Nanobody variants against a bacterial SnoaL-like domain-containing protein

Target, a SnoaL-like domain-containing protein (possibly one domain of it): MNTEQIAQRLVELCRQGEYEQAQVELYADDAVSIEPEGLPPEALGNVRGMDAIREKGRKFNEGIETMHGSSVSDPVVAGNWFSLSMRLDVTMKGRGRIDMSEICVYRVRDGKIVHEQFFYDVG

Starting nanobody: EVQLVESGGGLVQPGRSLTLSCAASGFDVEYSTVGWYRQAPGKQRELVAAISGSLTKYADSVKGRFTISRDNAKNSIYLQMNSLRPEDTALYYCAAFDFGTLQRYWGQGTQVTVSS

Predicted complex (target, then binder):
């Protein structure tokens, strides 16, 4: 798949809540995942390799009490890069209901996502 | 109310071992990112080790000597400190970070002194 096809497929899967399937289907084994600057060092947000990316996603998903809704924008594609925005309205265990919004940026190499990077306000 | 309570500090000779404990309340360590920081006199507070799920991170100065672990049933985290050196002397803090609220929590600290 080319970059545009990967971007459309990722958006399709995210709109269906199939985040783990998206990682299985679309990500390279050595992909990196980057969180915003300003997070404390113990956050362990910046990881390399699909085992670490899956664990980060699994831990987030296990913390969800109720998924109230989500939205995912159409992708914006340029060369081997694409971006999208994502919004989650979710109740987290022990934390209450929160409204999360972020811009997600991805890089594609050899038909796979090798880089994901998230941008959101760190309060 | 979130609380983090450290224990296990003390005076030890170089080359010896200590285990620090951090008892958490008001949140589950299983679903959180937790870790240990230290602050030596006149220095900035620095990360020693962190754990999130099965992911761990260590400061370069402690790799191979210190091990962070978690006990979900006791809602506690631990720092096993082996082969202690005088430069490990510091006040050690337990810390937690909540991705949902983007808030950071600190314990009050436990003193570790490595001296002859």
């Amino acid at each position: 798949m080319n970059t545009e096809q990967i971007a459309q497929r990722l958006v399709e899967l995210c709109r269906q809540g199939e985040y783990e399937q998206a990682q299985v289907e679309l990500y390279a084994d050595d992909a990196v995942s980057i969180e915003p600057e300003g997070l404390p060092p113990e956050a362990l947000g910046n990881v390399r390799g699909m085992d670490a990316i899956r664990e980060k996603g699994r831990k987030f998903n296990e913390g969800i009490e109720t998924m109230h809704g989500s939205s995912v924008s159409d992708p914006v594609v340029a060369g081997n890069w694409f971006s999208l925005s994502m919004r989650l309205d979710v109740t987290m265990k022990g934390r209450g209901r929160i409204d999360m919004s972020e811009i997600c940026v991805y890089r594609v190499r050899d038909g796979k996502i090798v880089h994901e990077q998230f941008f959101y306000d760190v309060g | 109310e979130v609380q983090l309570v450290e224990s296990g500090g003390g005076l030890v000779q170089p080359g010896r071992s200590l285990t620090l404990s951090c008892a958490a309340s008001g949140f589950d360590v299983e679903y959180s990112t937790v870790g240990w920081y230290r602050q030596a006199p006149g220095k900035q507070r620095e990360l020693v080790a962190a754990i999130s799920g099965s992911l761990t991170k260590y400061a370069d100065s402690v790799k191979g000597r210190f091990t962070i672990s978690r006990d979900n049933a006791k809602n506690s985290i631990y720092l096993q400190m082996n082969s202690l050196r005088p430069e490990d002397t510091a006040l050690y803090y337990c810390a937690a970070f909540d991705f949902g609220t983007l808030q950071r929590y600190w314990g009050q600290g436990t003193q570790v002194t490595v001296s002859s």

The site centres on target residues Leu39 to Leu44, a mostly nonpolar stretch interrupted by acidic Glu42. All three binder CDR loops and part of the framework meet it. CDR2 also reaches the target helix carrying Glu55 and Lys59, while CDR3 extends to target Arg95 and Tyr120. Numbering is sequential along each chain and follows no antibody scheme.

The structures are computer models, and every verdict on binding is predicted from them rather than measured. Each mutant is compared with the parent, the best design so far, and its substitutions are kept only if it becomes the new parent.

1. Binder Gly100, in CDR3, only brushes target Arg95 and Ile98. What does Gly100Gln do?

Result: Predicted binding is reduced. The mutant cannot be placed reliably on the target, so its contacts offer no explanation.

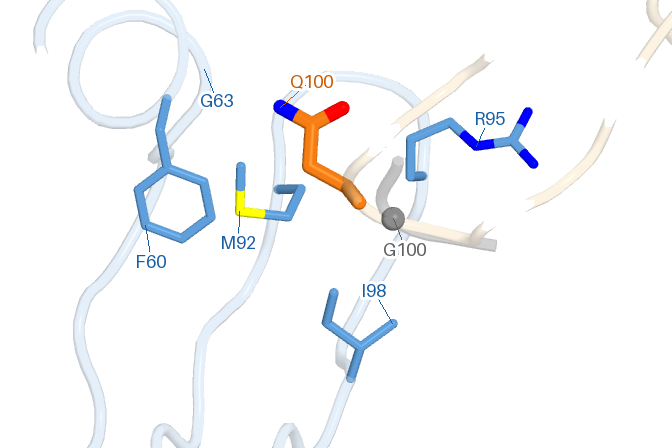
Gly100Gln, with the old side chain gray, the new one orange, and target residues including Met92, Arg95 and Ile98 blue. The close-ups each come from a single predicted structure, whose polar contacts are dashed; the text counts only contacts that most of the models share.

2. Binder Thr33, in CDR1, rests against target Glu42 and Ala43. How does Thr33Met fare?

Result: It comes out behind in the prediction, with no dependable model of the complex. Methionine may be too long for the space.

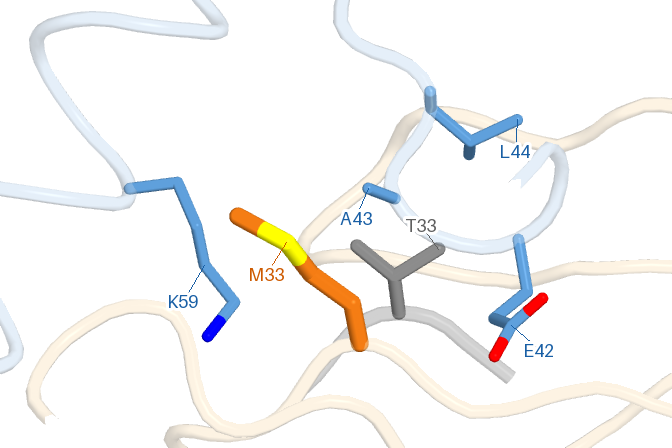
Thr33Met beside target Glu42, Ala43, Leu44 and Lys59.

3. Binder Asp98, in CDR3, lies against target Arg95 and forms a salt bridge with it. What follows from Asp98Pro?

Result: Predicted affinity is far lower. The bound geometry is uncertain, but proline cannot supply the charge pairing and may also distort the loop.

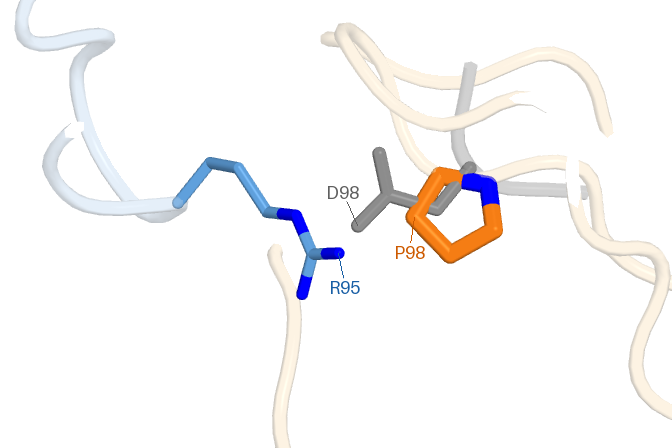
Asp98Pro with target Arg95.

4. Binder Thr33 contacts target Glu42 and Ala43, while Lys57 in CDR2 leans on target Leu44. What happens with Thr33Tyr + Lys57Val?

Result: Predicted binding is reduced, and no trustworthy arrangement emerges. Crowding at position 33 would agree with the methionine mutant, although either substitution could be responsible.

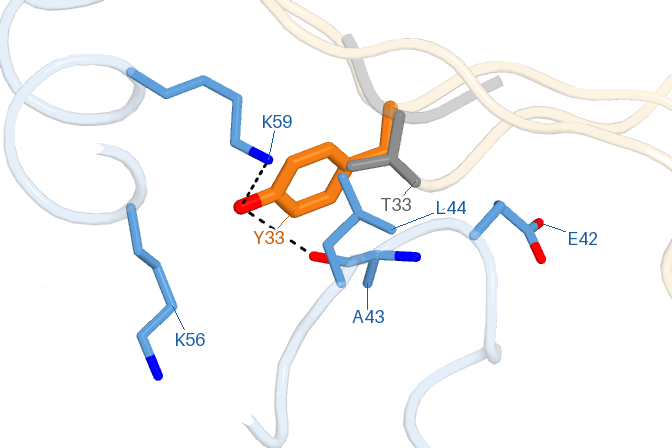
Thr33Tyr among target Glu42, Ala43, Leu44, Lys56 and Lys59.

5. Binder Thr33 sits on target Glu42 and Ala43, and binder Gly100 grazes target Arg95 and Ile98. How does Thr33Ala + Gly100Pro compare?

Result: Predicted binding is improved, and this becomes the parent. Ala33 keeps only the contact with target Ala43, while Pro100 settles against target Met92 and Arg95. Alanine may fit more easily, and proline may add nonpolar contact while stiffening CDR3, but their contributions cannot be separated.

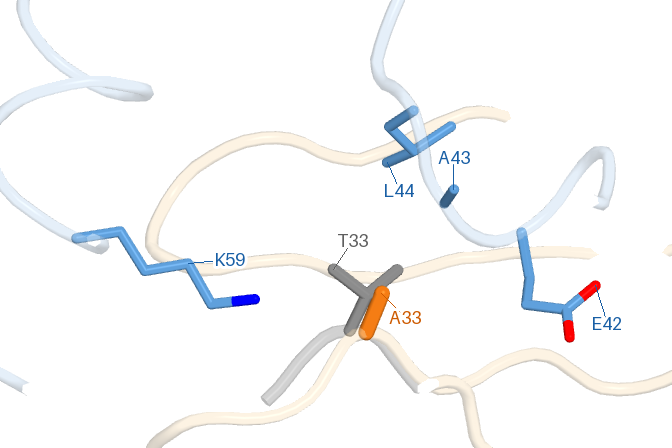
Thr33Ala near target Glu42, Ala43, Leu44 and Lys59.

6. Binder Tyr31, in CDR1, covers target Glu62, Gly63 and Lys93, and its backbone hydrogen-bonds to Arg95. Leu102, in CDR3, meets target Tyr120 and Val122. What does Tyr31Asn + Leu102Phe do?

Result: Predicted affinity is lower. Asn31 keeps the backbone bond but trades the ring's packing for a hydrogen bond to the target Lys93 backbone. Phe102 retains leucine's contacts and adds target Gly123. Binder Asp98 and Pro100 lose packing against target Arg95 and Met92, respectively, so the losses plausibly outweigh the gains.

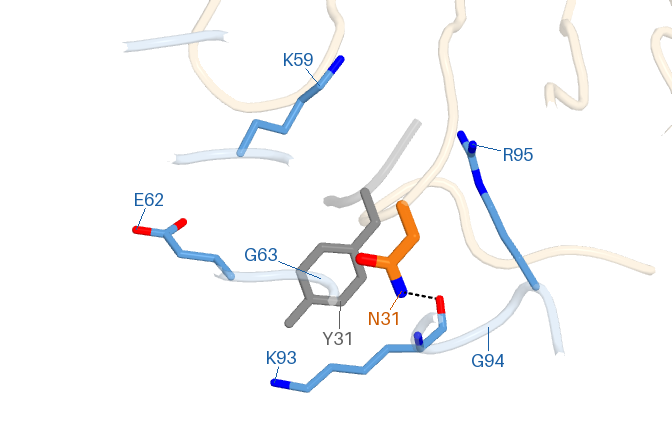
Tyr31Asn with target Glu62, Gly63, Lys93 and Arg95.

7. In CDR2, Gly53 lightly touches target Glu55 and Lys59, and binder Thr56 just reaches target Leu44. What comes of Gly53Glu + Thr56Leu?

Result: The mutant falls far behind in the prediction, and its placement is unresolved. A glutamate near target Glu55 could bring repulsion and crowding, though the leucine may also contribute.

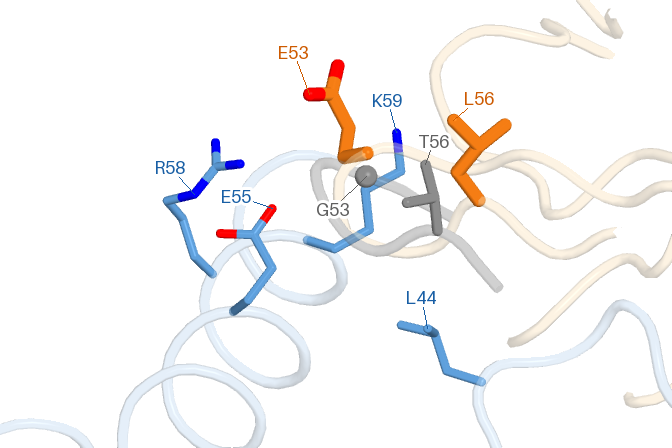
Gly53Glu + Thr56Leu beside target Leu44, Glu55, Arg58 and Lys59.

8. Binder Leu102 lies against target Tyr120 and Val122. What is the effect of Leu102Arg?

Result: Predicted binding is essentially unchanged, so the parent stays. On the target, the arginine contacts Met100 and Tyr120, forms a salt bridge with Glu102, and hydrogen-bonds to the backbones of Ser101 and Gly123. Binder Tyr31, however, loses its backbone bond to target Arg95. That loss and the cost of stripping water from a charge may cancel the gains.

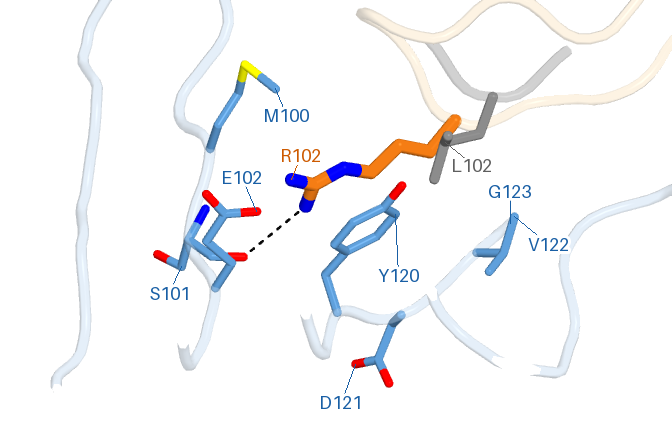
Leu102Arg among target Met100, Ser101, Glu102, Tyr120 and Gly123.

9. Binder Phe99, in CDR3, makes nonpolar contact with target Leu39 and Ala43. How does Phe99His fare?

Result: Predicted affinity is higher, and His99 is carried forward. It gives up those contacts and hydrogen-bonds to target Tyr120, while binder Pro100 loses its packing against target Arg95. A smaller, polar ring probably suits the nearby tyrosine hydroxyl better.

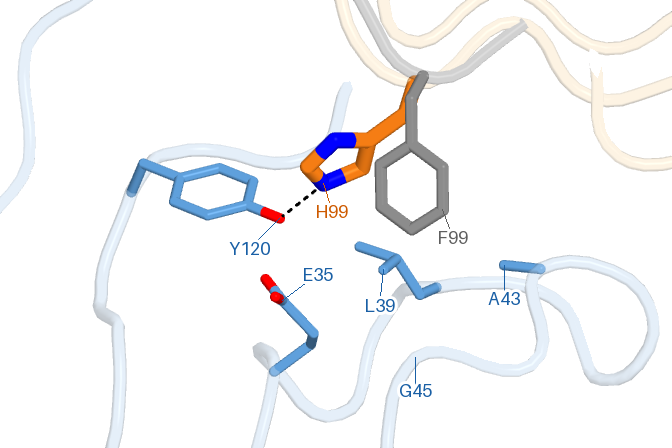
Phe99His near target Glu35, Leu39, Ala43 and Tyr120.

10. Binder Arg104, in CDR3, rests on target Pro40 and forms a salt bridge with Glu42. What happens with Arg104Lys?

Result: Predicted binding is reduced. Lysine keeps both interactions, so the contacts do not explain the difference. Arginine's broad, flat charged group may simply pair better with the carboxylate.

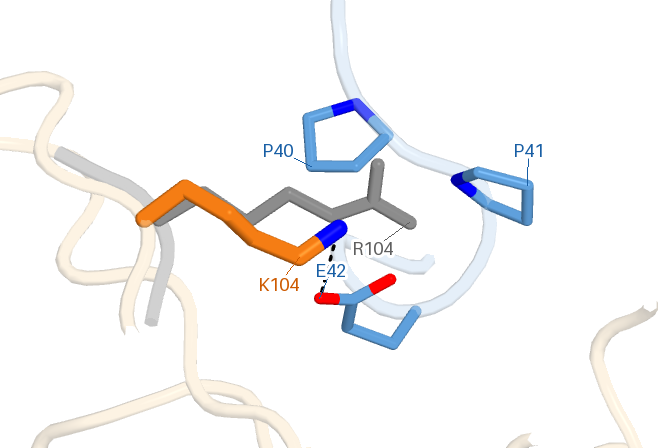
Arg104Lys with target Pro40, Pro41 and Glu42.

11. Binder Ala33 touches target Ala43. What does Ala33Ser do?

Result: It comes out ahead in the prediction and becomes the parent. Ser33 retains the contact and adds hydrogen bonds to target Lys59 and the Ala43 backbone. Its hydroxyl appears to reach these polar partners while adding little bulk.

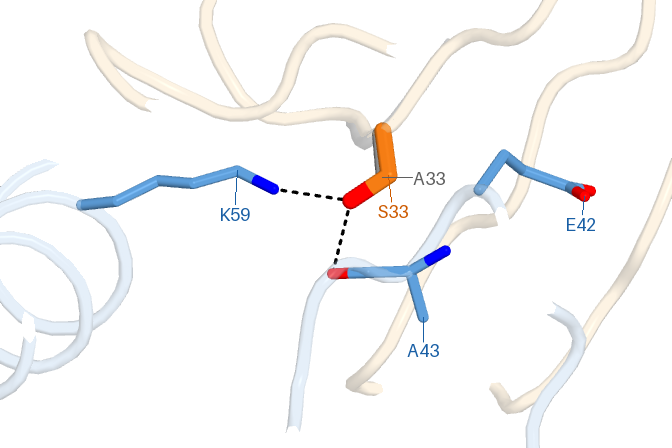
Ala33Ser beside target Glu42, Ala43 and Lys59.

12. Binder Tyr31 lies across target Glu62, Gly63 and Lys93. Ser52, in CDR2, touches target Leu44 and hydrogen-bonds to Lys59. How does Tyr31Asp + Ser52Asp compare?

Result: Predicted binding is greatly reduced. Asp52 gains a salt bridge with target Lys59 and a bond to the Leu44 backbone, but binder Asp31 merely skims target Arg95. Binder Ser33 also loses its bond to target Ala43. The missing ring and disturbed hydrogen bonding may together outweigh the new charge pair.

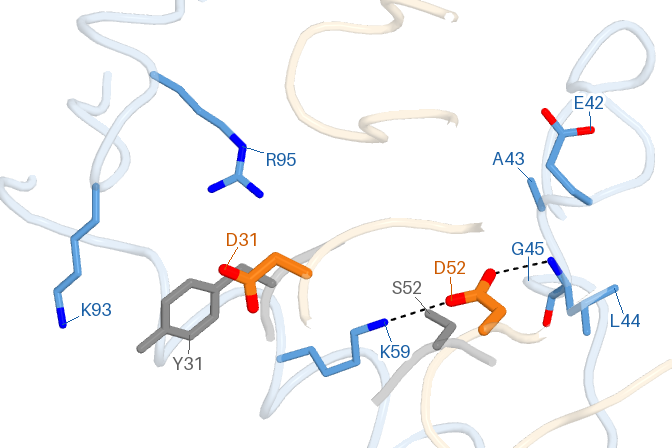
Tyr31Asp + Ser52Asp with target Ala43, Leu44, Lys59, Lys93 and Arg95.

13. Binder Thr101, in CDR3, leans against target Arg95. What follows from Thr101Ile?

Result: Predicted affinity is lower. Ile101 contacts target Ile98 instead, and binder Pro100 loses contact with target Met100. The larger, nonpolar side chain may shift the loop out of its preferred position.

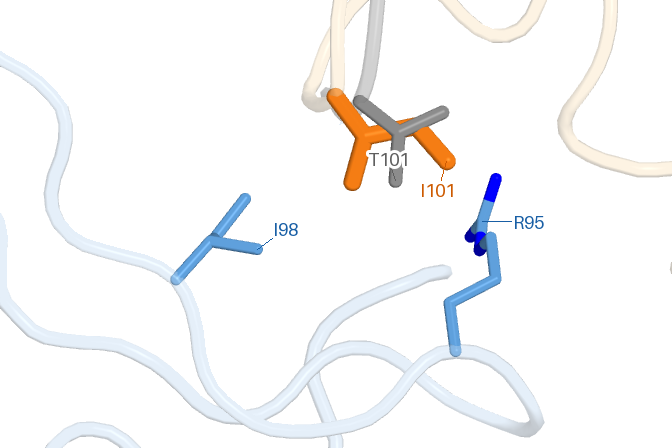
Thr101Ile near target Arg95 and Ile98.

14. Binder Ser52 contacts target Leu44 and hydrogen-bonds to Lys59. What is the effect of Ser52Arg?

Result: This mutant comes out behind in the prediction. On the target, the arginine bonds to the Ala43 and Leu44 backbones and lies along Leu44 and Lys56, but the Lys59 bond is gone. Binder Tyr31 also slips off target Gly63 and Lys93, suggesting that the long side chain disturbs neighbouring CDR1.

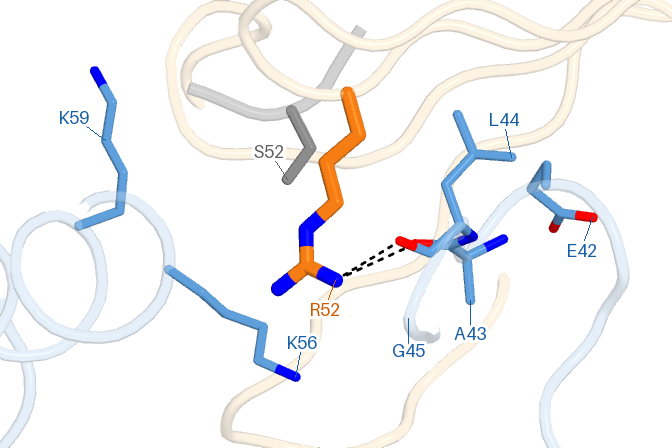
Ser52Arg among target Ala43, Leu44, Lys56 and Lys59.

15. Binder Gly53 grazes target Glu55, Arg58 and Lys59, while binder His99 both touches and hydrogen-bonds to target Tyr120. What does Gly53Asp + His99Val do?

Result: Predicted affinity is much lower. Asp53 presses against target Glu55 and Lys59, bringing negative charges together, and binder Val99 scarcely reaches target Tyr120. Neighbouring CDR2 residues also lose packing against the helix. Repulsion and the lost histidine bond are both plausible causes.

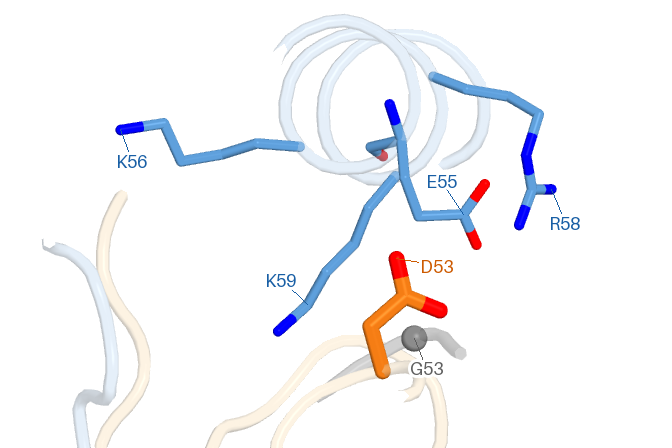
Gly53Asp beside target Glu55, Lys56, Arg58 and Lys59.

16. Binder Ser52 meets target Leu44 and Lys59, and Ser54, also in CDR2, hydrogen-bonds to target Glu55 through both backbone and side chain. How does Ser52Val + Ser54Asn fare?

Result: Predicted binding is sharply reduced. Both positions keep their packing and the backbone bond survives, but the side-chain hydrogen bonds disappear. Binder Ser32 and Ser33 also lose their bonds to target Lys59, which suggests an interdependent polar network.

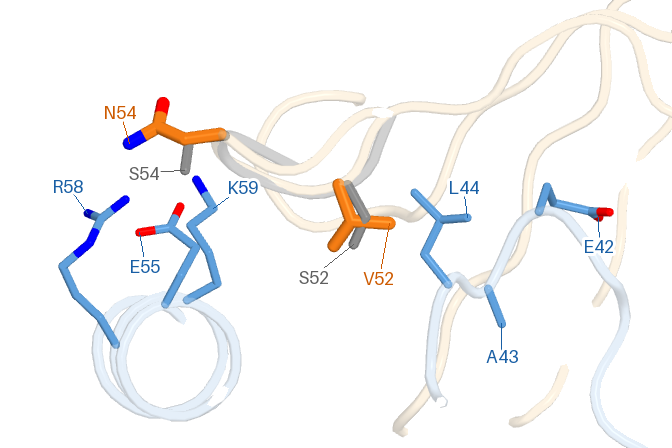
Ser52Val + Ser54Asn with target Leu44, Glu55 and Lys59.

The best design overall is mutant 11, which carries Thr33Ser + Phe99His + Gly100Pro relative to the start. It comes out far ahead of the starting nanobody in the prediction, and its interface is modelled with confidence.

Final nanobody: EVQLVESGGGLVQPGRSLTLSCAASGFDVEYSSVGWYRQAPGKQRELVAAISGSLTKYADSVKGRFTISRDNAKNSIYLQMNSLRPEDTALYYCAAFDHPTLQRYWGQGTQVTVSS

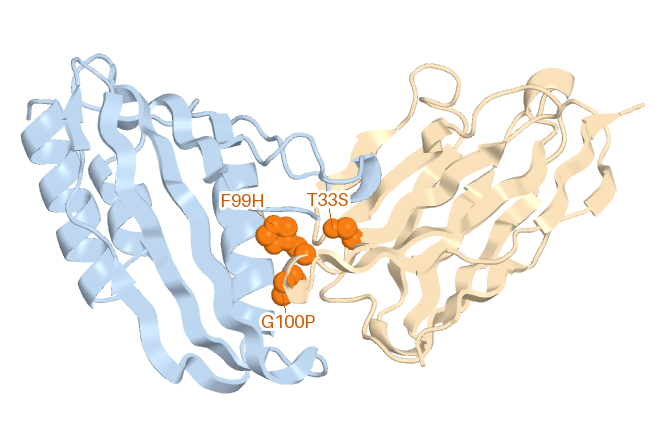
The whole final complex, with the target pale blue, the binder pale orange, and side chains that differ from the start as orange spheres.

Against this target, the predictions favor a binder that covers the Leu39 to Leu44 stretch and satisfies the polar groups around it. Binder Phe97, Leu47, Ala50 and Lys57 provide the cover, while binder Tyr37 and Arg104 engage target Glu42, with arginine preferred to lysine. Serines at binder positions 33, 52 and 54 supply compact hydrogen bonding to target Lys59 and Glu55.

In CDR3, the favored set is Asp98 for target Arg95, His99 for target Tyr120, Pro100 against target Met92 and Met100, and threonine at 101. In CDR1, the Tyr31 ring seems worth keeping, though it is only replaced alongside other substitutions. Binder position 102 accepts leucine or arginine.

The predictions argue against bulk at binder positions 33 and 52, proline at 98, glutamine at 100, isoleucine at 101 and, on the evidence of paired substitutions, an acid at 53. They also tend not to reward new contacts made at the expense of the hydrogen bonds around target Lys59.